Notebook on a minibinder for an archaeal ACT domain-containing protein

The target is an ACT domain-containing protein from Candidatus Bathyarchaeota archaeon.

Target sequence: MITAVKRARVTYTPKTEYQKIVAESRITLRTDVAKISIEKTRRSLEKARLISADFPEAFFQVLEGASTLTLITDEGIFDEVRSIFKKEEILGEKRNLAALIVQSPHEIVDTPGCIVAFYNPISRAHINIEETVSCFTETIIVLRMEDAAKAFSILSDLIFRMRKDLH

Starting binder sequence: FEGFRVVAEYINKRLKEKWYLLAAENGEYSAVLKPSGSGIVQLLNPERDLKEQIAELAEGDLTEEEAREVAELFQEAIDELN

Modelled complex:
Amino acid sequence: MITAVKRARVTYTPKTEYQKIVAESRITLRTDVAKISIEKTRRSLEKARLISADFPEAFFQVLEGASTLTLITDEGIFDEVRSIFKKEEILGEKRNLAALIVQSPHEIVDTPGCIVAFYNPISRAHINIEETVSCFTETIIVLRMEDAAKAFSILSDLIFRMRKDLH
Amino acid sequence: FEGFRVVAEYINKRLKEKWYLLAAENGEYSAVLKPSGSGIVQLLNPERDLKEQIAELAEGDLTEEEAREVAELFQEAIDELN
């Protein structure tokens, strides 16, 4: 009666690159994050590039769009970062955010659809995503602080379920 | 922290930091919370060395001795959960 069960477990482990990538991913939640969106010009882009040098140990991300720059920073340096830009350059800002950082095995680069595995459960929970960054093997999901614990739990459950499926 | 409960804490007087070991309410996994500055929560991987994970979370702020102390303290608490 039980012999069929053994067969199923062995079959899934070697072939499922998607499940392995998710199971081996590491998640970190960084609280107390803020964002500021700036009009993109040559000058504002140059200013953004210098900020990393001024705050080498702070969380700092630059999202370069077609016409805007969005800077994602630790709350603790936000006022200093904002002061670098003229009021006229600032398109908007938001505080009380968190960044959910997913670090995945190198194989995610060549595995279509794996990034969706992290976004889907957050979206299904009706959690608003403020920004998202995908850079090589890292996925950064910026959310409201009030949603951070729930989002972290959702991804923790996902990773745990994938680990159990692989043993 | 919603969905988790605190099961251990480590106090570092040199850095003026208090770190927490969190256990998921379903009992199946643990995380470490470093609340100072911009707070950091990291899901622990039981297949990896705990001292290495603590050192990564600390981002170079802990001495070897301090990382060992945290890892020993939190490992003892994890063992008691199982």

Every structure described here, and every gain, loss or lack of change, is a computational estimate and not a laboratory measurement.

The first mutant carries three substitutions in the binder: Asn26→Ser, Tyr29→Arg and Ile40→Met. Together they bring a large predicted loss, and the starting design stays the best design so far. Tyr29 sits on the binder's third strand, where its ring rests against Ser156, Asp157 and Phe160 on a target helix and it hydrogen-bonds to Asp157. Asn26, in a loop, only grazes Asp157, while Ile40, on the fourth strand, lies against the target's Arg30. The model cannot place this mutant reliably, so there are no new contacts to read. Arginine could in principle pair with Asp157, but it gives up the aromatic ring beside Phe160, which may be part of the cost. The three changes are not separated.

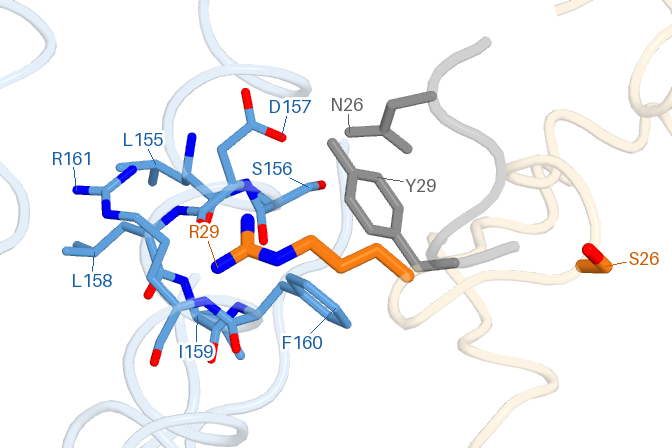
Close-up of Tyr29→Arg and Asn26→Ser laid onto the earlier design's pose, with the old side chains gray, the new ones orange and target residues including Ser156, Asp157 and Phe160 blue. Here and below, any dashes link polar atoms that lie close in one sampled model; the text follows the consensus of the predictions, so the two can differ.

The second mutant has a single substitution, Ala24→Lys, on the binder's second strand. It is predicted to weaken binding severely, so it is not kept. Ala24 has no steady contact with the target in the starting design, and the lysine version has no dependable pose. The contacts therefore do not explain the result.

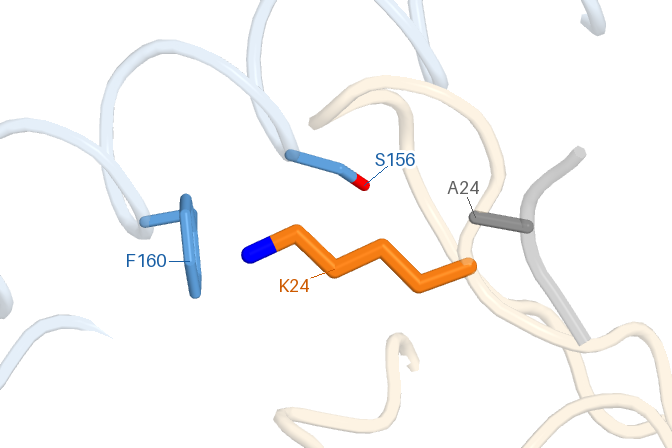
Close-up of Ala24→Lys laid onto the earlier design's pose, with target residues Ser156 and Phe160.

Another mutant combines Ile40→Leu, Leu43→Gln and Glu56→Lys. The combination is predicted to be highly damaging, and the best design so far does not change. Leu43, on the fourth strand, shares a backbone-to-backbone hydrogen bond with the target's Ile27, and its side chain nestles against Ile27, Phe152 and Ser156. Glu56, on the binder's first helix, forms a salt bridge with the target's Arg26. No reliable pose survives the changes. One likely contributor is the charge reversal at position 56, which sets lysine against an arginine of the same sign, but the three effects cannot be told apart.

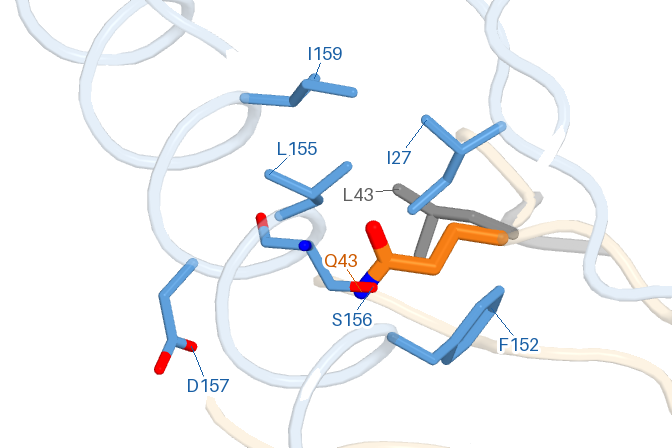
Close-up of Leu43→Gln laid onto the earlier design's pose, with target residues including Ile27, Phe152 and Ser156.

The next mutant pairs Phe1→Met with Ala24→Lys. Here the result is a predicted gain, and both substitutions are carried forward. Phe1, in the binder's opening loop, touches Leu29, Ala149 and Phe152 of the target; Met1 keeps the last two and gives up Leu29. Lys24 now hydrogen-bonds to Ser153 and forms a salt bridge with Asp157. Elsewhere, Ser38 loses its packing against Asp74 and Leu43 its packing against Ile27. The new pairing of opposite charges plausibly helps, yet the same lysine fares badly without Met1. The benefit belongs to the pair, since Met1 is not tried alone.

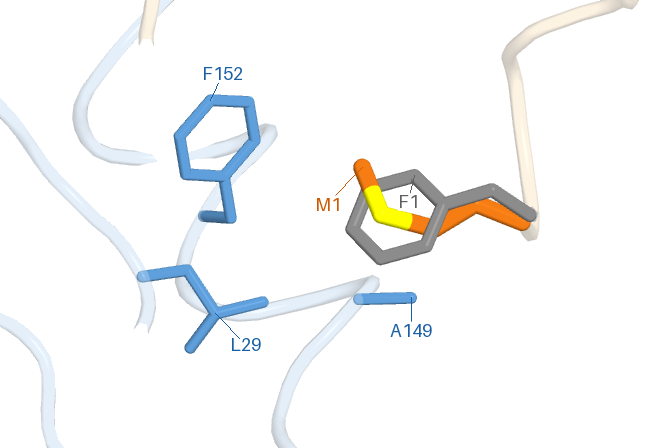
Close-up of Phe1→Met, with target residues Leu29, Ala149 and Phe152.

On this new background, a mutant carries Leu44→Phe, in the loop after the fourth strand. Predicted binding is reduced, and leucine stays. Both the old and the new side chain make only slight contact with the target's Arg163, so the larger ring finds no new surface. The neighbors shift instead: Leu43 regains Ile27 but loses Phe152, and the side chain of Gln42 loses its hydrogen bond to the backbone of Ile27. Those two losses may account for the drop.

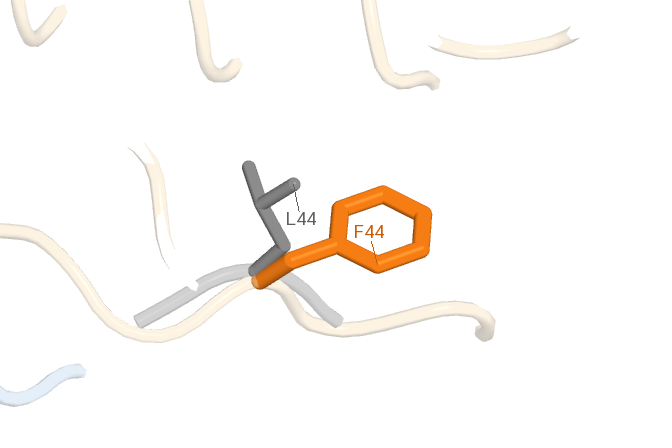
Close-up of Leu44→Phe, with no target residue close enough to be drawn.

Gly39→Glu and Ala67→Val come together in the following mutant. It shows a predicted loss, and neither substitution is kept. Residue 39 lies on the fourth strand, where its backbone hydrogen-bonds with the target's Thr31. Glu39 preserves that bonding and adds side-chain contact with Thr31, while Leu43 regains Ile27. Residue 67, on the binder's second helix, has no steady target contact before or after. Nothing in these contacts explains the loss, and the pair leaves open which change is responsible.

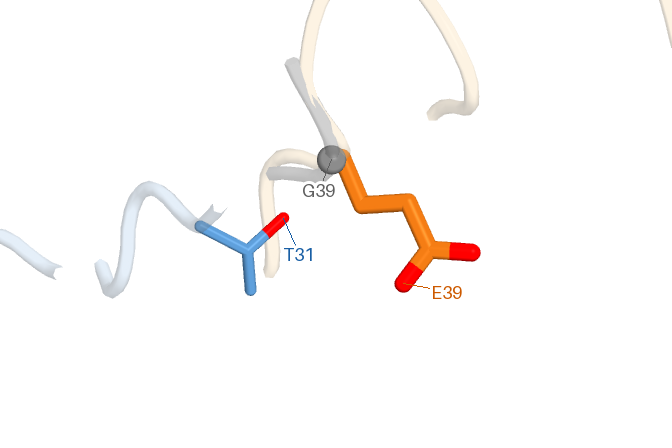
Close-up of Gly39→Glu, with target residue Thr31.

A further mutant joins Phe4→Leu with Leu43→Asp. The predicted loss is large, and the best design so far is retained. Phe4, in a loop, lies against the target's Phe152. Leu43 meets Phe152 and Ser156 with its side chain and Ile27 through the backbone. The mutant has no trustworthy pose. A charged aspartate is a poor match for the greasy surface of Phe152, which probably matters here, though the substitution at position 4 may contribute too.

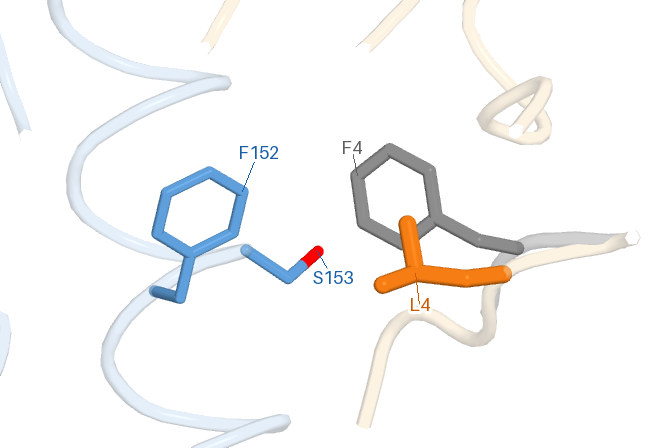
Close-up of Phe4→Leu laid onto the earlier design's pose, with target residues Phe152 and Ser153.

Glu47→Lys is tested alone, in the loop after the fourth strand. This substitution is predicted to be damaging, so glutamate remains. Glu47 hydrogen-bonds to the target's His167; Lys47 makes only passing contact with His167 and Arg163. Leu43 regains Ile27, but that does not rescue the design. The likely reason is charge: lysine brings a second positive group near Arg163 and the hydrogen bond is gone.

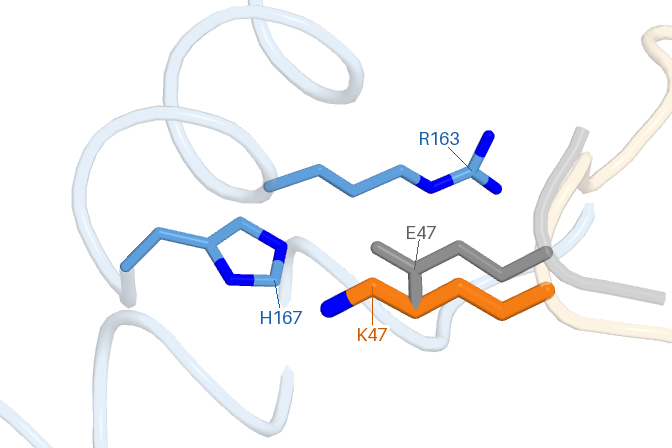
Close-up of Glu47→Lys, with target residues Arg163 and His167.

Leu43→Val is also a lone substitution. Binding is predicted to weaken greatly, and leucine is kept. The leucine side chain fits against Phe152 and Ser156, and its backbone bonds with Ile27. Valine is just as apolar but shorter, so the probable cause is lost reach toward the target helix. No reliable pose exists to confirm this, but no other substitution shares the blame.

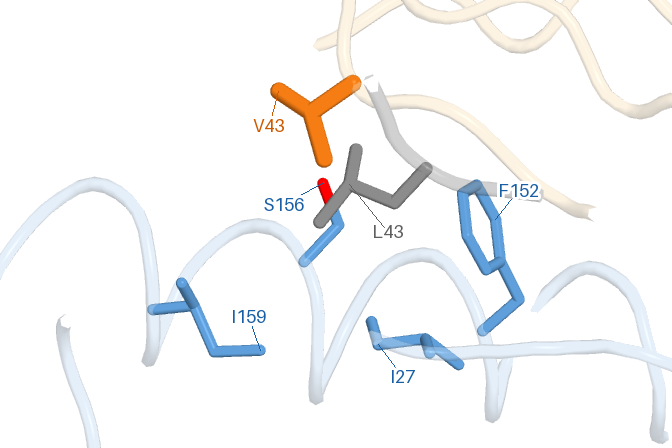
Close-up of Leu43→Val, with target residues Ile27, Phe152, Ser156 and Ile159.

Three loop positions change in the next mutant: Phe4→Ala, Ser38→Tyr and Asn45→Trp. Predicted binding is improved, and all three are carried forward. Ala4 gives up the contact with Phe152. Ser38 loses its hydrogen bonds to the Thr31 backbone and to Asp74, but Tyr38 lies across Arg30 and Asp32 instead. Asn45 touches only Arg163, whereas Trp45 covers Ala23, Glu24, Arg163 and Leu166. Around them, Asn26 reaches Phe160 and Glu28 both touches and hydrogen-bonds to Ser156; in exchange, Lys24 loses its hydrogen bond to Ser153, and Tyr29 loses its contact with Ser156 and its hydrogen bond to Asp157. The broad aromatic surfaces at 38 and 45 are a reasonable source of the gain, but the three substitutions are not separated here.

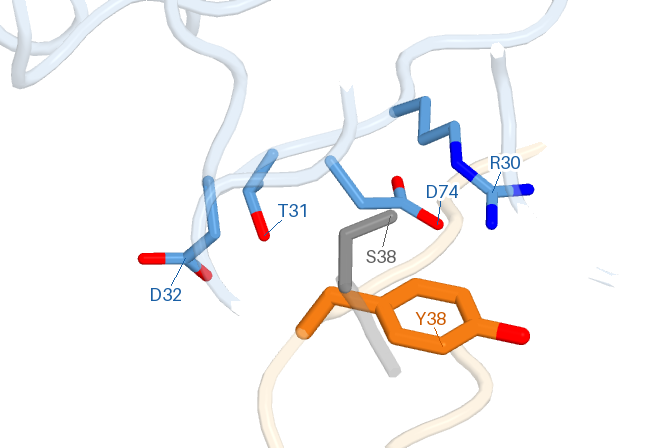
Close-up of Ser38→Tyr, with target residues Arg30, Thr31, Asp32 and Asp74.

The mutant that follows carries Ala4→Phe, Ser30→Ala and Tyr38→Ser. It suffers a large predicted loss, and none of the three is adopted. Phe4 and Ala30 both gain contact with the target's Phe152, and Trp45 gains Arg26. Against that, Ser38 has only faint contact with Thr31, Asp32 and Asp74, Leu44 loses its backbone hydrogen bond to Arg163, and Arg48 loses its salt bridge with Glu24. Losing the tyrosine's surface over Arg30 and Asp32 may outweigh the extra contact at Phe152, although the changes come as a group.

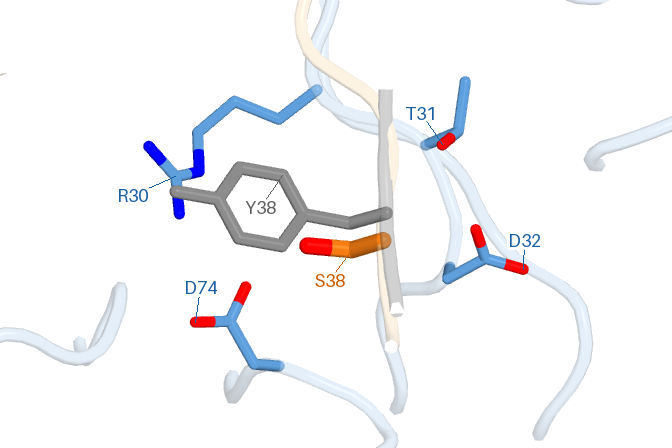
Close-up of Tyr38→Ser, with target residues Arg30, Thr31, Asp32 and Asp74.

Ala4→Phe is then made on its own. The substitution is predicted to be strongly damaging, and alanine stays. Ala4 has no steady target contact, and the phenylalanine mutant has no dependable pose, so the contacts offer no explanation. What the result does show is that, on this background, phenylalanine at position 4 is costly without any help from other changes.

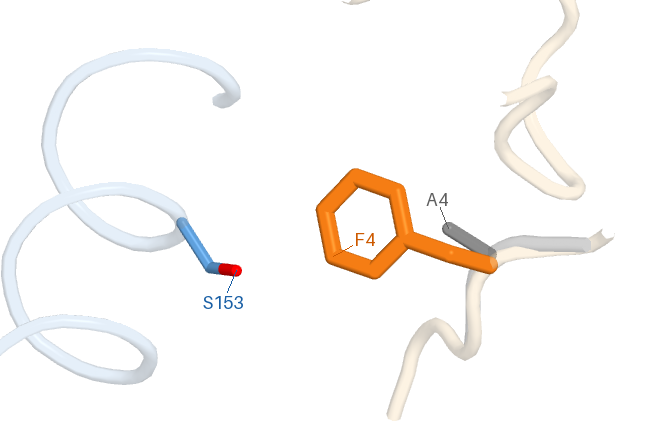
Close-up of Ala4→Phe laid onto the earlier design's pose, with target residue Ser153.

Another triple mutant has Glu25→Pro, Ser30→Ala and Trp45→Asp. It is predicted to bind far less well, and the best design so far stands. Glu25 has no steady contact, Ser30 grazes Phe152, and Trp45 covers Ala23, Glu24, Arg163 and Leu166. The pose is lost. Aspartate cannot replace the tryptophan's broad surface, a probable factor, but proline in a loop could also disturb the binder's own fold.

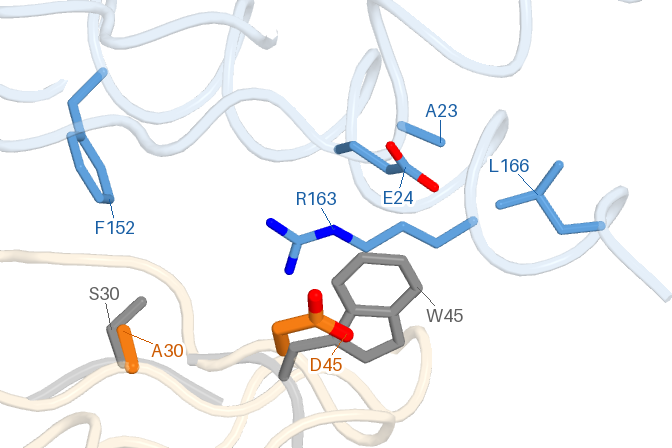
Close-up of Trp45→Asp and Ser30→Ala laid onto the earlier design's pose, with target residues including Glu24, Phe152 and Arg163.

Trp45→Asp returns alongside Ala77→Val. Again there is a large predicted loss, and neither substitution is kept. Residue 77, on the second helix, has no steady target contact, so the missing tryptophan surface is the likelier cause. The model gives no reliable pose, and the pair does not settle the matter.

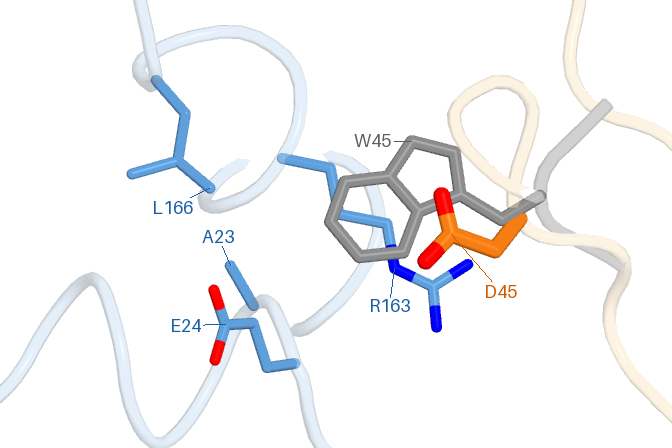
Close-up of Trp45→Asp laid onto the earlier design's pose, with target residues Ala23, Glu24, Arg163 and Leu166.

Glu47→Lys is retried on the current background. The predicted loss is now large, and glutamate is retained. Glu47 no longer has a steady contact with the target, and the mutant cannot be placed reliably, so the contacts do not explain why the cost has grown. The direction matches the earlier attempt.

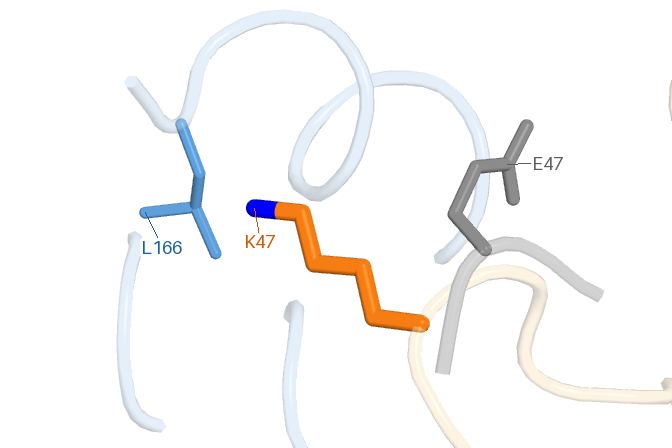
Close-up of Glu47→Lys laid onto the earlier design's pose, with target residue Leu166.

Gly39→Glu also returns, this time without a partner. It is predicted to strengthen binding, and Glu39 joins the best design so far. The backbone hydrogen bonds with Thr31 persist, the new side chain makes no steady contact of its own, and Met1 loses Ala149. The contacts do not account for the gain. The earlier loss came with Val67 and on a different background, so either could underlie the contrast.

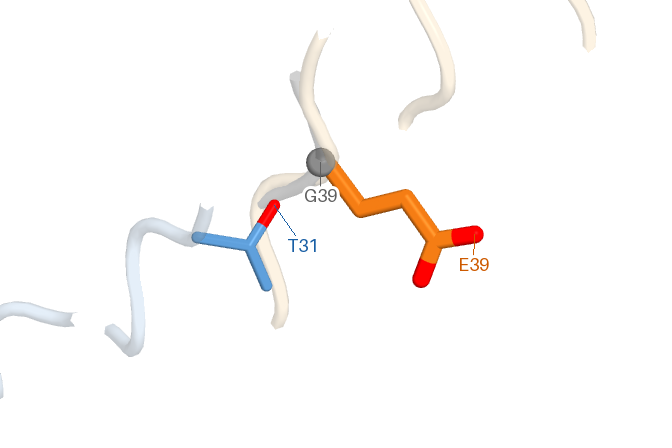
Close-up of Gly39→Glu, with target residue Thr31.

Trp45→Asp is now made alone. Its predicted effect is a large loss, and tryptophan stays. Trp45 rests on Ala23, Glu24 and Arg163; the aspartate mutant has no dependable pose. The simplest inference is that a small charged group cannot supply the aromatic surface that this patch receives from tryptophan. With no other substitution present, the loss belongs to this position.

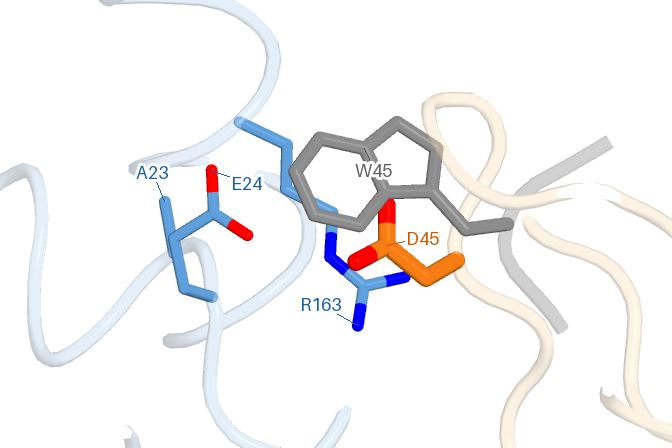
Close-up of Trp45→Asp laid onto the earlier design's pose, with target residues Ala23, Glu24 and Arg163.

The best design overall is therefore the one with Met1, Ala4, Lys24, Tyr38, Glu39 and Trp45, and its predicted advantage over the starting design is large.

Final binder sequence: MEGARVVAEYINKRLKEKWYLLAKENGEYSAVLKPSGYEIVQLLWPERDLKEQIAELAEGDLTEEEAREVAELFQEAIDELN

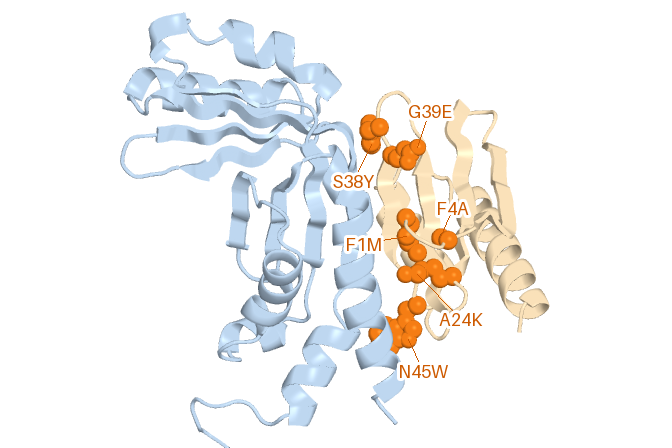
The whole final complex, with the target pale blue, the binder pale orange and the side chains that differ from the start shown as orange spheres.

For this target, the predictions favor a binder whose fourth strand pairs with the target strand through residues 39, 41 and 43, opposite Thr31, Leu29 and Ile27. Position 43 wants leucine: valine alone is very costly, and glutamine and aspartate appear only in mutants that lose heavily. Position 45 favors a broad aromatic such as tryptophan over Ala23, Glu24 and Arg163, and aspartate should be avoided there. Tyrosine at 38 looks useful over Arg30 and Asp32, though it is never isolated.

Charge deserves equal care. Lys24 faces Asp157 and is favored alongside Met1, not alone on the starting design. Glu56 faces Arg26 and is best left negative, though its reversal is tested only in company. Glu47 should not become lysine, which loses on both backgrounds. Glu39 is favored in the later background, for reasons the contacts leave open. Leucine suits position 44 better than phenylalanine, and once the other loop changes are in place alanine suits position 4 better than phenylalanine. More contact is not always a predicted improvement: several losing mutants gain contacts too.